Designing a nanobody against a Pseudomonadota EF-hand protein

The starting design is a nanobody (VHH) modelled with all three CDR loops against a mostly helical face of its target, an EF-hand domain-containing protein from Pseudomonadota.

Target sequence, possibly a single domain: MYSKVDLAMDLERTLARGFDVFRISKVVFDIYQDHGLEITASMDQVLLTLMAMEEGKEFELTESEFLALISKVKAM

Starting binder: ELQLVESGGGLVQAGGSLTVSCAASGDISSIDVLGWSRQAPGKERELVAEITNSGITFYADTVKGRFTISRDNAKNTLYLQMNSLKPEDTAMYYCAAIELDLDGPSSYHWGQGTQVTVSG

Modelled complex:
């Protein structure tokens, strides 16, 4: 039901209002809430990486790195 | 083992143009993010431009409209075309390659830099 394509699209949509760590983290939380039973191990790893960005600057991706991560999701 | 070597730096008059190149020792077609950073004396290194594997580009506000990043995967080379150069662009320019996995950035590769000096 919830595919890697769906995940990539949801992450890409976070950029509609600009790159924002807190907005991305909120979307990740919503994905877990709405699709948690459908999350594969690879999807979980990506989502945890993105949630960690709120924990400190050393975990923050640049916008370029975020887009590159989305590309990795599409290639899963 | 990926090695990056910058070239093409030099002295140029204000308003002039210069292209710097970054030659990679291996295949860059799968590198997730390629980019240029610069460091002027007494200042912190700052990001200048990046290009993703899919060809999406990002530029610092200070260089938008004047600089163009590009990659030639067949030649394993990254370029930065610099136009309308200003004395403030004087810096050592570094090439970078960043690989990601699902945990985020997994490796960073930097070159040794090429000096760009803008006079006048």
């Amino acid at each position: 039901m919830y595919s890697k394509v769906d995940l990539a699209m949801d992450l890409e949509r976070t950029l509609a209002r600009g790159f924002d760590v807190f907005r991305i983290s909120k979307v990740v939380f919503d994905i877990y809430q709405d699709h948690g039973l459908e999350i594969t191990a690879s999807m979980d790893q990506v989502l945890l990486t993105l949630m960690a960005m709120e924990e400190g600057k050393e975990f923050e991706l640049t916008e370029s790195e975020f887009l590159a991560l989305i590309s990795k999701v599409k290639a899963m | 083992e990926l090695q990056l070597v910058e070239s093409g730096g030099g002295l140029v008059q204000a308003g002039g143009s210069l292209t710097v190149s970054c030659a990679a020792s291996g295949d860059i077609s799968s590198i997730d993010v390629l980019g240029w950073s610069r460091q002027a004396p007494g200042k912190e290194r700052e990001l200048v431009a990046e290009i993703t594997n899919s060809g999406i580009t990002f530029y610092a506000d200070t260089v938008k409209g004047r600089f163009t990043i590009s990659r030639d995967n067949a030649k394993n080379t990254l370029y930065l075309q610099m136009n309308s150069l200003k004395p403030e662009d004087t810096a050592m320019y570094y090439c970078a390659a960043i690989e990601l996995d699902l945990d985020g950035p997994s490796s960073y590769h930097w070159g040794q830099g090429t000096q760009v000096t803008v006079s006048g």

Residues are numbered sequentially along each chain, not by an antibody scheme. All structures and effects on binding here are computed, not measured.

In the binder's CDR1, D32 forms a salt bridge with target K72, and V33 rests on target S64. In CDR2, E50 hydrogen-bonds to that serine, I56 touches target L67, and F58 covers target E63, S64 and L67. In CDR3, L100 lies against target E65, A68 and L69. Binder L102 sits among target S42, Q45, V46 and M76, with a backbone hydrogen bond to target T49. Binder D103 hydrogen-bonds to target Q45, and binder P105 meets target L61. Every swap below is made in the binder.

Q: Does D103->N + G104->V hurt or help binding to the target?

A: It hurts, and the predicted loss is large. Binder D103 hydrogen-bonds to target Q45 while G104 only grazes target T49, and the mutant has no reliable placement. Losing the charge could matter, as could putting a branched residue where glycine lets the loop bend, but this pair cannot separate the two.

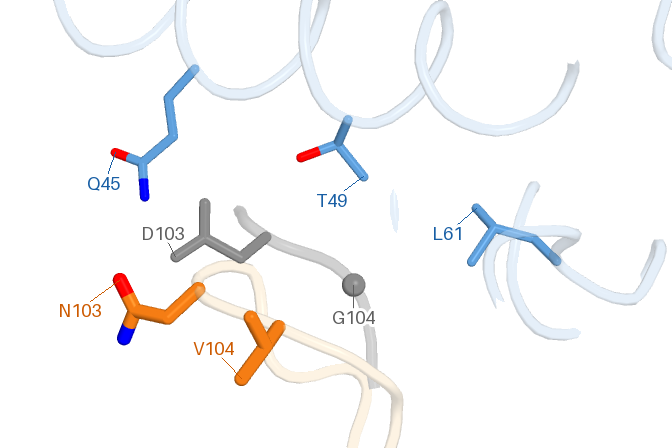
D103->N + G104->V overlaid on the earlier pose, with old side chains in gray, new ones in orange, and target Q45, T49 and L61 in blue. Each close-up shows one of several predicted models, with close polar atoms joined by dashes; the description keeps to bonds found in a majority of the models.

Q: Any binding penalty from L102->Y?

A: Yes, a heavy predicted penalty. Leucine nestles among target S42, Q45, V46 and M76, whereas with tyrosine no convincing complex forms. The rigid ring and its hydroxyl probably need more room than this partly nonpolar patch offers.

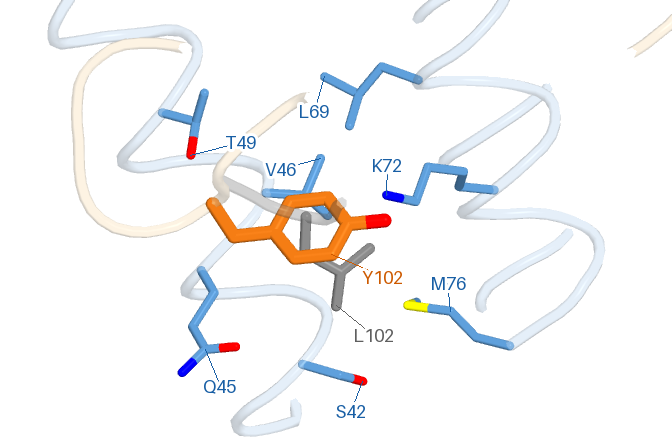
L102->Y among target S42, Q45, V46, T49 and M76.

Q: Is binding better after D103->E, or not?

A: Better, yes, by prediction. Glutamate stays against target Q45 but lacks aspartate's hydrogen bond to it, so that bond appears dispensable. The swap keeps the negative charge and lengthens the side chain by a carbon, though the contacts do not explain the gain. This mutant becomes the best design so far, and E103 is carried forward.

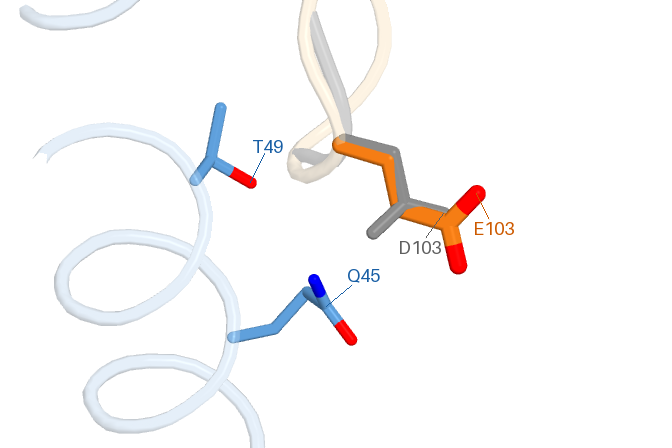
D103->E beside target Q45 and T49.

Q: Could V33->Q weaken the interaction with the target?

A: Yes, it is expected to weaken it greatly. In the best design so far, V33 of CDR1 lies against target S64 and E65. With glutamine the binder finds no dependable position, perhaps because a longer, polar side chain cannot fit so close to the helix.

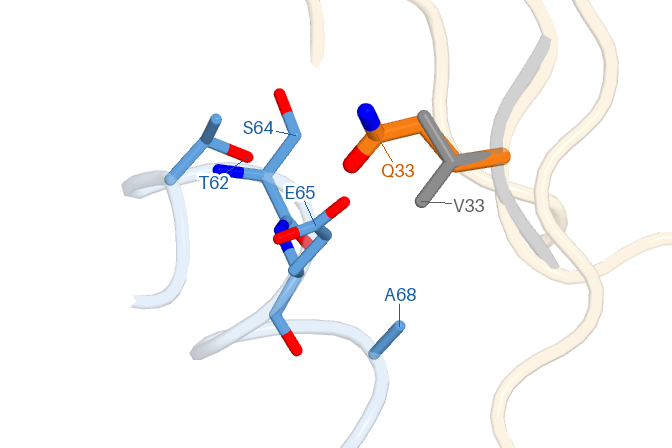
V33->Q overlaid on the earlier pose, near target S64, E65 and A68.

Q: Does S106->N hurt or help binding?

A: It hurts badly in the prediction. S106 in CDR3 has no consistent contact with the target, yet the mutant's placement becomes uncertain. Direct contacts do not explain this; an effect on the loop's shape is one possibility.

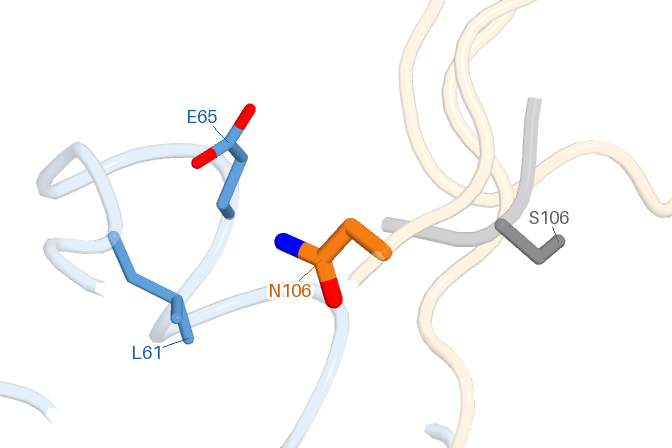
S106->N with target L61 and E65.

Q: Any binding penalty from G104->S?

A: Yes, a large one is predicted. Binder G104 only brushes target T49, but serine leaves the complex poorly defined. Glycine allows backbone angles and close approaches that other residues resist, and CDR3 may rely on that. The same reasoning would fit the earlier mutant with valine here.

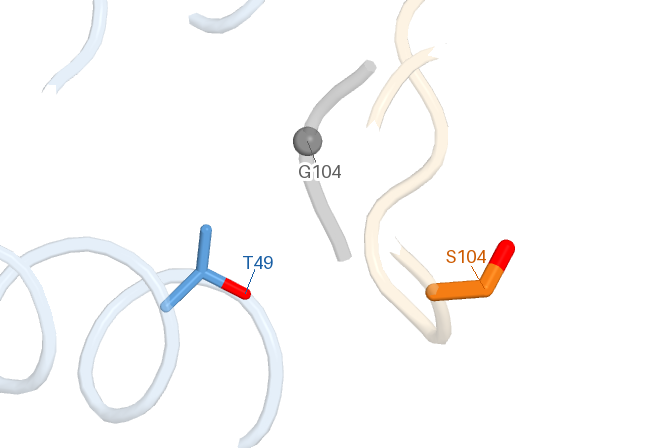
G104->S overlaid on the earlier pose, next to target T49.

Q: Is binding better after L102->W, or not?

A: It is not; predicted binding is far worse. Leucine's fit against target S42, Q45, V46 and M76 gives way to an unreliable arrangement. Tryptophan is also hydrophobic, so its bulk and flat shape are the likelier problems, as with tyrosine.

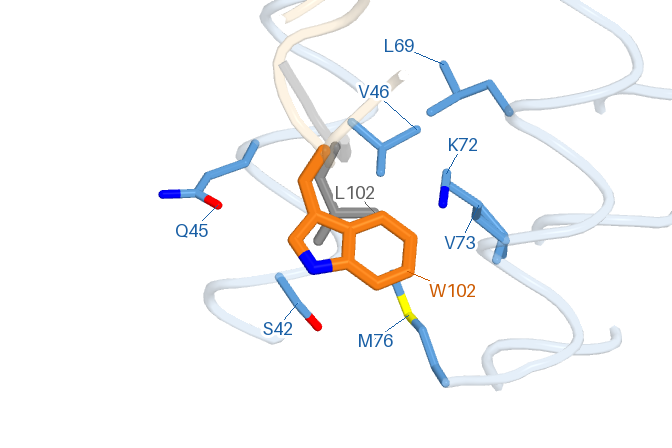
L102->W among target S42, Q45, V46, V73 and M76.

Q: Could V33->H weaken the interaction?

A: Yes, a sharp weakening is predicted. Valine touches target S64 and E65, while the histidine mutant cannot be placed with confidence. Like glutamine, histidine is larger and more polar than valine, which again suggests a close fit against this helix.

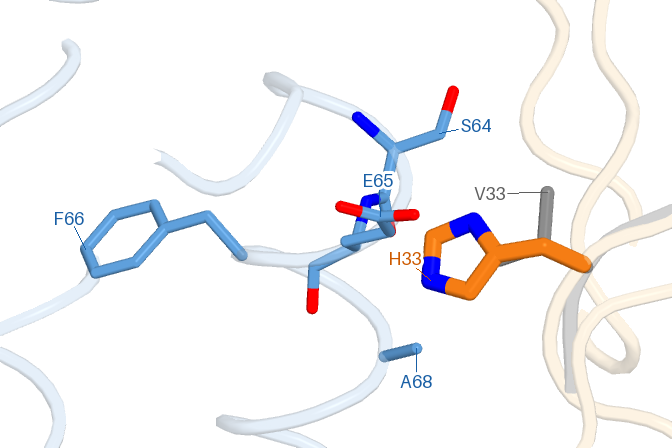
V33->H overlaid on the earlier pose, near target S64, E65, F66 and A68.

Q: Does L102->R hurt or help binding to the target?

A: It hurts, with a steep computed drop. Arginine puts a long, charged side chain where leucine meets the target's nonpolar V46 and M76, and no trustworthy complex results. Both crowding and the cost of burying a charge may contribute.

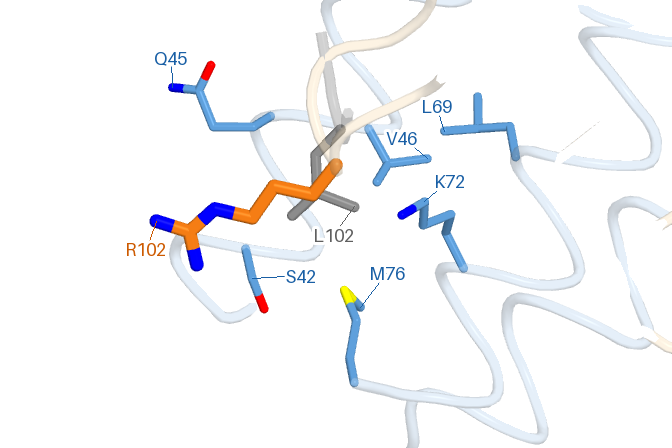
L102->R among target Q45, V46, K72 and M76.

Q: Any binding penalty from D32->A?

A: Yes, the modelled penalty is severe. Alanine removes the CDR1 carboxylate that pairs with target K72, and the binder loses its well-defined position. That salt bridge plausibly helps anchor the nanobody on the helix.

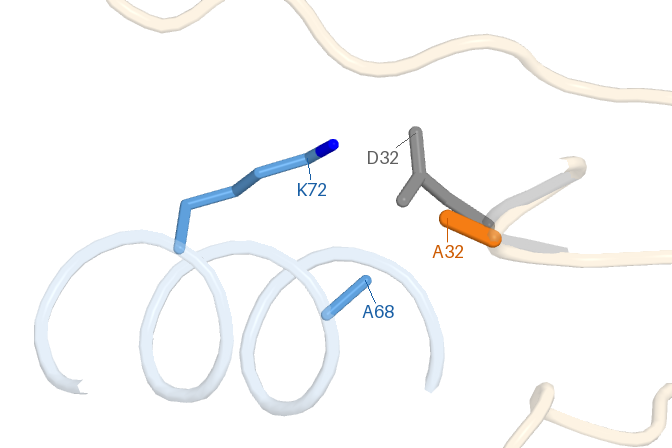
D32->A overlaid on the earlier pose, with target A68 and K72.

Q: Is binding better after F58->V + L102->I, or not?

A: Better, yes, as modelled. In CDR2, valine keeps phenylalanine's contact with target E63 but no longer reaches S64 or L67. In CDR3, isoleucine retains target S42, Q45 and V46 and the backbone hydrogen bond to T49, while giving up M76. Binder P105 also loses a contact it has with target E65 in the preceding design.

Lost contacts do not explain a gain. Compact, branched side chains may seat more easily, but neither swap can be credited alone. Both join E103 in the best design so far.

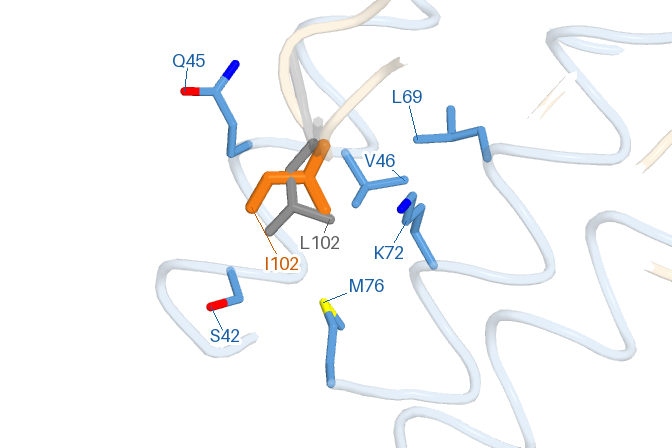
L102->I among target S42, Q45, V46 and M76.

Q: Could L100->V weaken the interaction with the target?

A: Unlikely; it is predicted to strengthen it. In the best design so far, L100 of CDR3 touches target A68 and L69. Valine keeps both and adds target E65, and binder P105 regains its own contact with E65. A shorter nonpolar side chain may let the loop settle more snugly on the helix. V100 is carried forward with V58, I102 and E103.

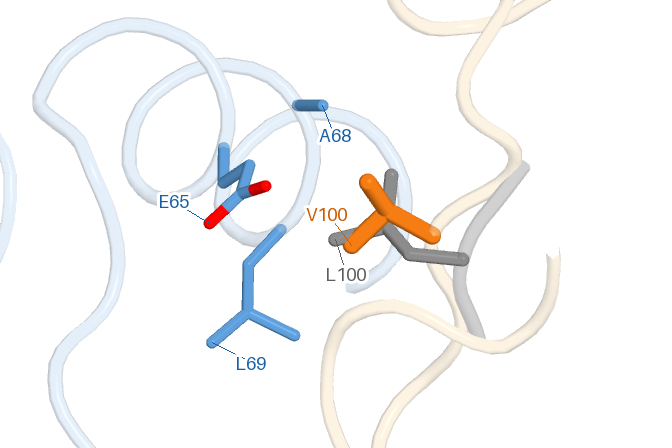
L100->V against target E65, A68 and L69.

Q: Does V100->R hurt or help binding?

A: It hurts, by a wide predicted margin. Valine rests on target E65, A68 and L69, whereas arginine leaves the binder without a credible placement. Pairing with target E65 might look attractive, but the nonpolar surface of A68 and L69 probably suits neither arginine's length nor its charge.

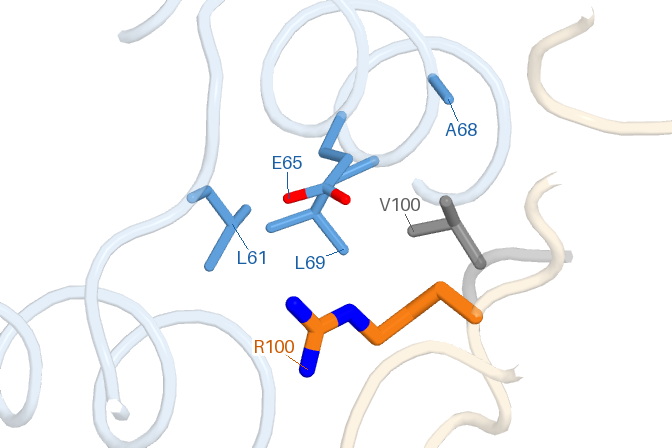
V100->R overlaid on the earlier pose, near target L61, E65, A68 and L69.

Q: Any binding penalty from I102->S?

A: Yes, a large computed penalty. The binder still docks, and serine keeps both the contact with target Q45 and the backbone hydrogen bond to target T49. It loses isoleucine's contacts with target S42 and V46, however. The backbone bond seems insufficient without a nonpolar side chain big enough to fill this patch.

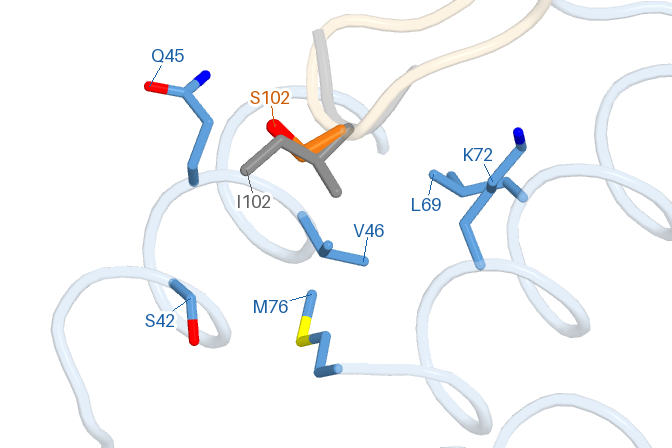
I102->S among target S42, Q45, V46 and M76.

Q: Is binding better after V33->K, or not?

A: No, it is expected to be much worse. Valine sits against target S64, and with lysine the docking becomes uncertain, even though the target's acidic E63 and E65 flank that serine. As with glutamine and histidine, a larger polar side chain appears to fit poorly here.

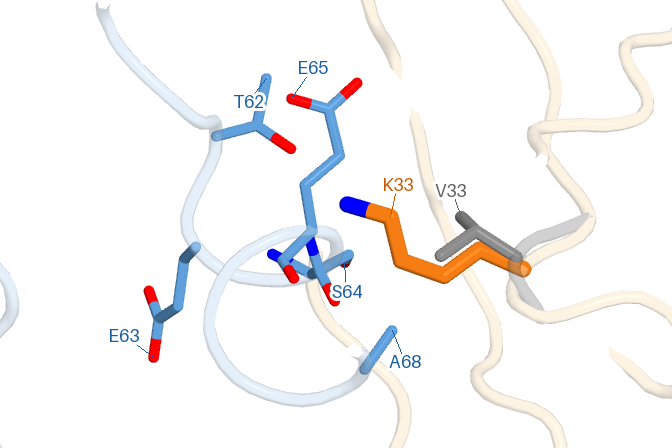
V33->K overlaid on the earlier pose, near target E63, S64 and E65.

Q: Could V100->Y + E103->G weaken the interaction?

A: Yes, it likely weakens it greatly, according to the prediction. Binder V100 meets target E65, A68 and L69, and binder E103 leans on target Q45, but the mutant has no settled binding mode. Tyrosine may crowd the helix, while glycine removes an acidic side chain and may loosen CDR3. Either or both could be responsible, and neither is kept.

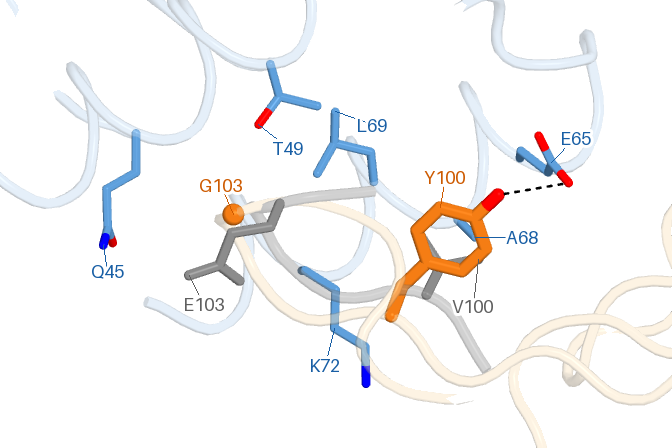
V100->Y + E103->G overlaid on the earlier pose, with target Q45, E65, A68 and L69.

The best design overall carries F58->V + L100->V + L102->I + D103->E. Its predicted binding is far better than that of the starting design, and its interface is modelled with moderate confidence.

Final binder: ELQLVESGGGLVQAGGSLTVSCAASGDISSIDVLGWSRQAPGKERELVAEITNSGITVYADTVKGRFTISRDNAKNTLYLQMNSLKPEDTAMYYCAAIEVDIEGPSSYHWGQGTQVTVSG

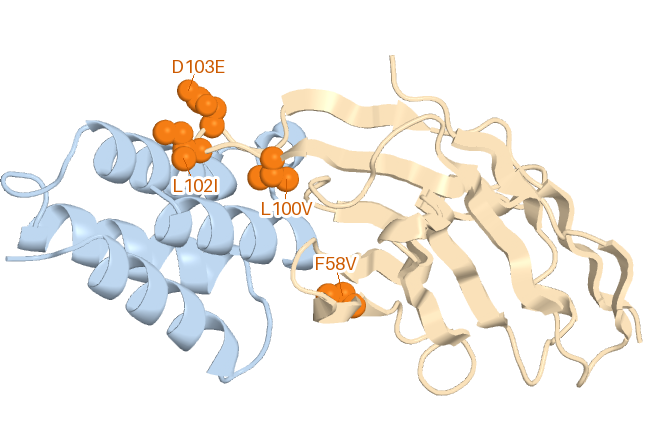
The whole final complex, with the target in pale blue, the binder in pale orange, and side chains that differ from the start as orange spheres.

Against this target, the predictions favor a CDR3 with modestly sized aliphatic side chains. Binder position 100 does best with valine against target E65, A68 and L69. Position 102 suits isoleucine or leucine against target S42, Q45 and V46, with a backbone hydrogen bond to target T49. Glutamate is preferred to aspartate at binder position 103, beside target Q45, and G104 and S106 are best retained.

In CDR1, the predictions favor an acidic D32 facing target K72 and a small V33 on target S64. In CDR2, valine serves at position 58 against target E63, at least alongside I102. Binder E50, T52 and I56 complete the interface around target S64 and L67, and binder P105 meets target L61 and E65, though none of these is tested by a swap.

The predictions argue against aromatic rings, arginine or serine at binder position 102, arginine and possibly tyrosine at 100, larger polar residues at 33, a side chain at 104, asparagine at 106, and loss of the acid at 32.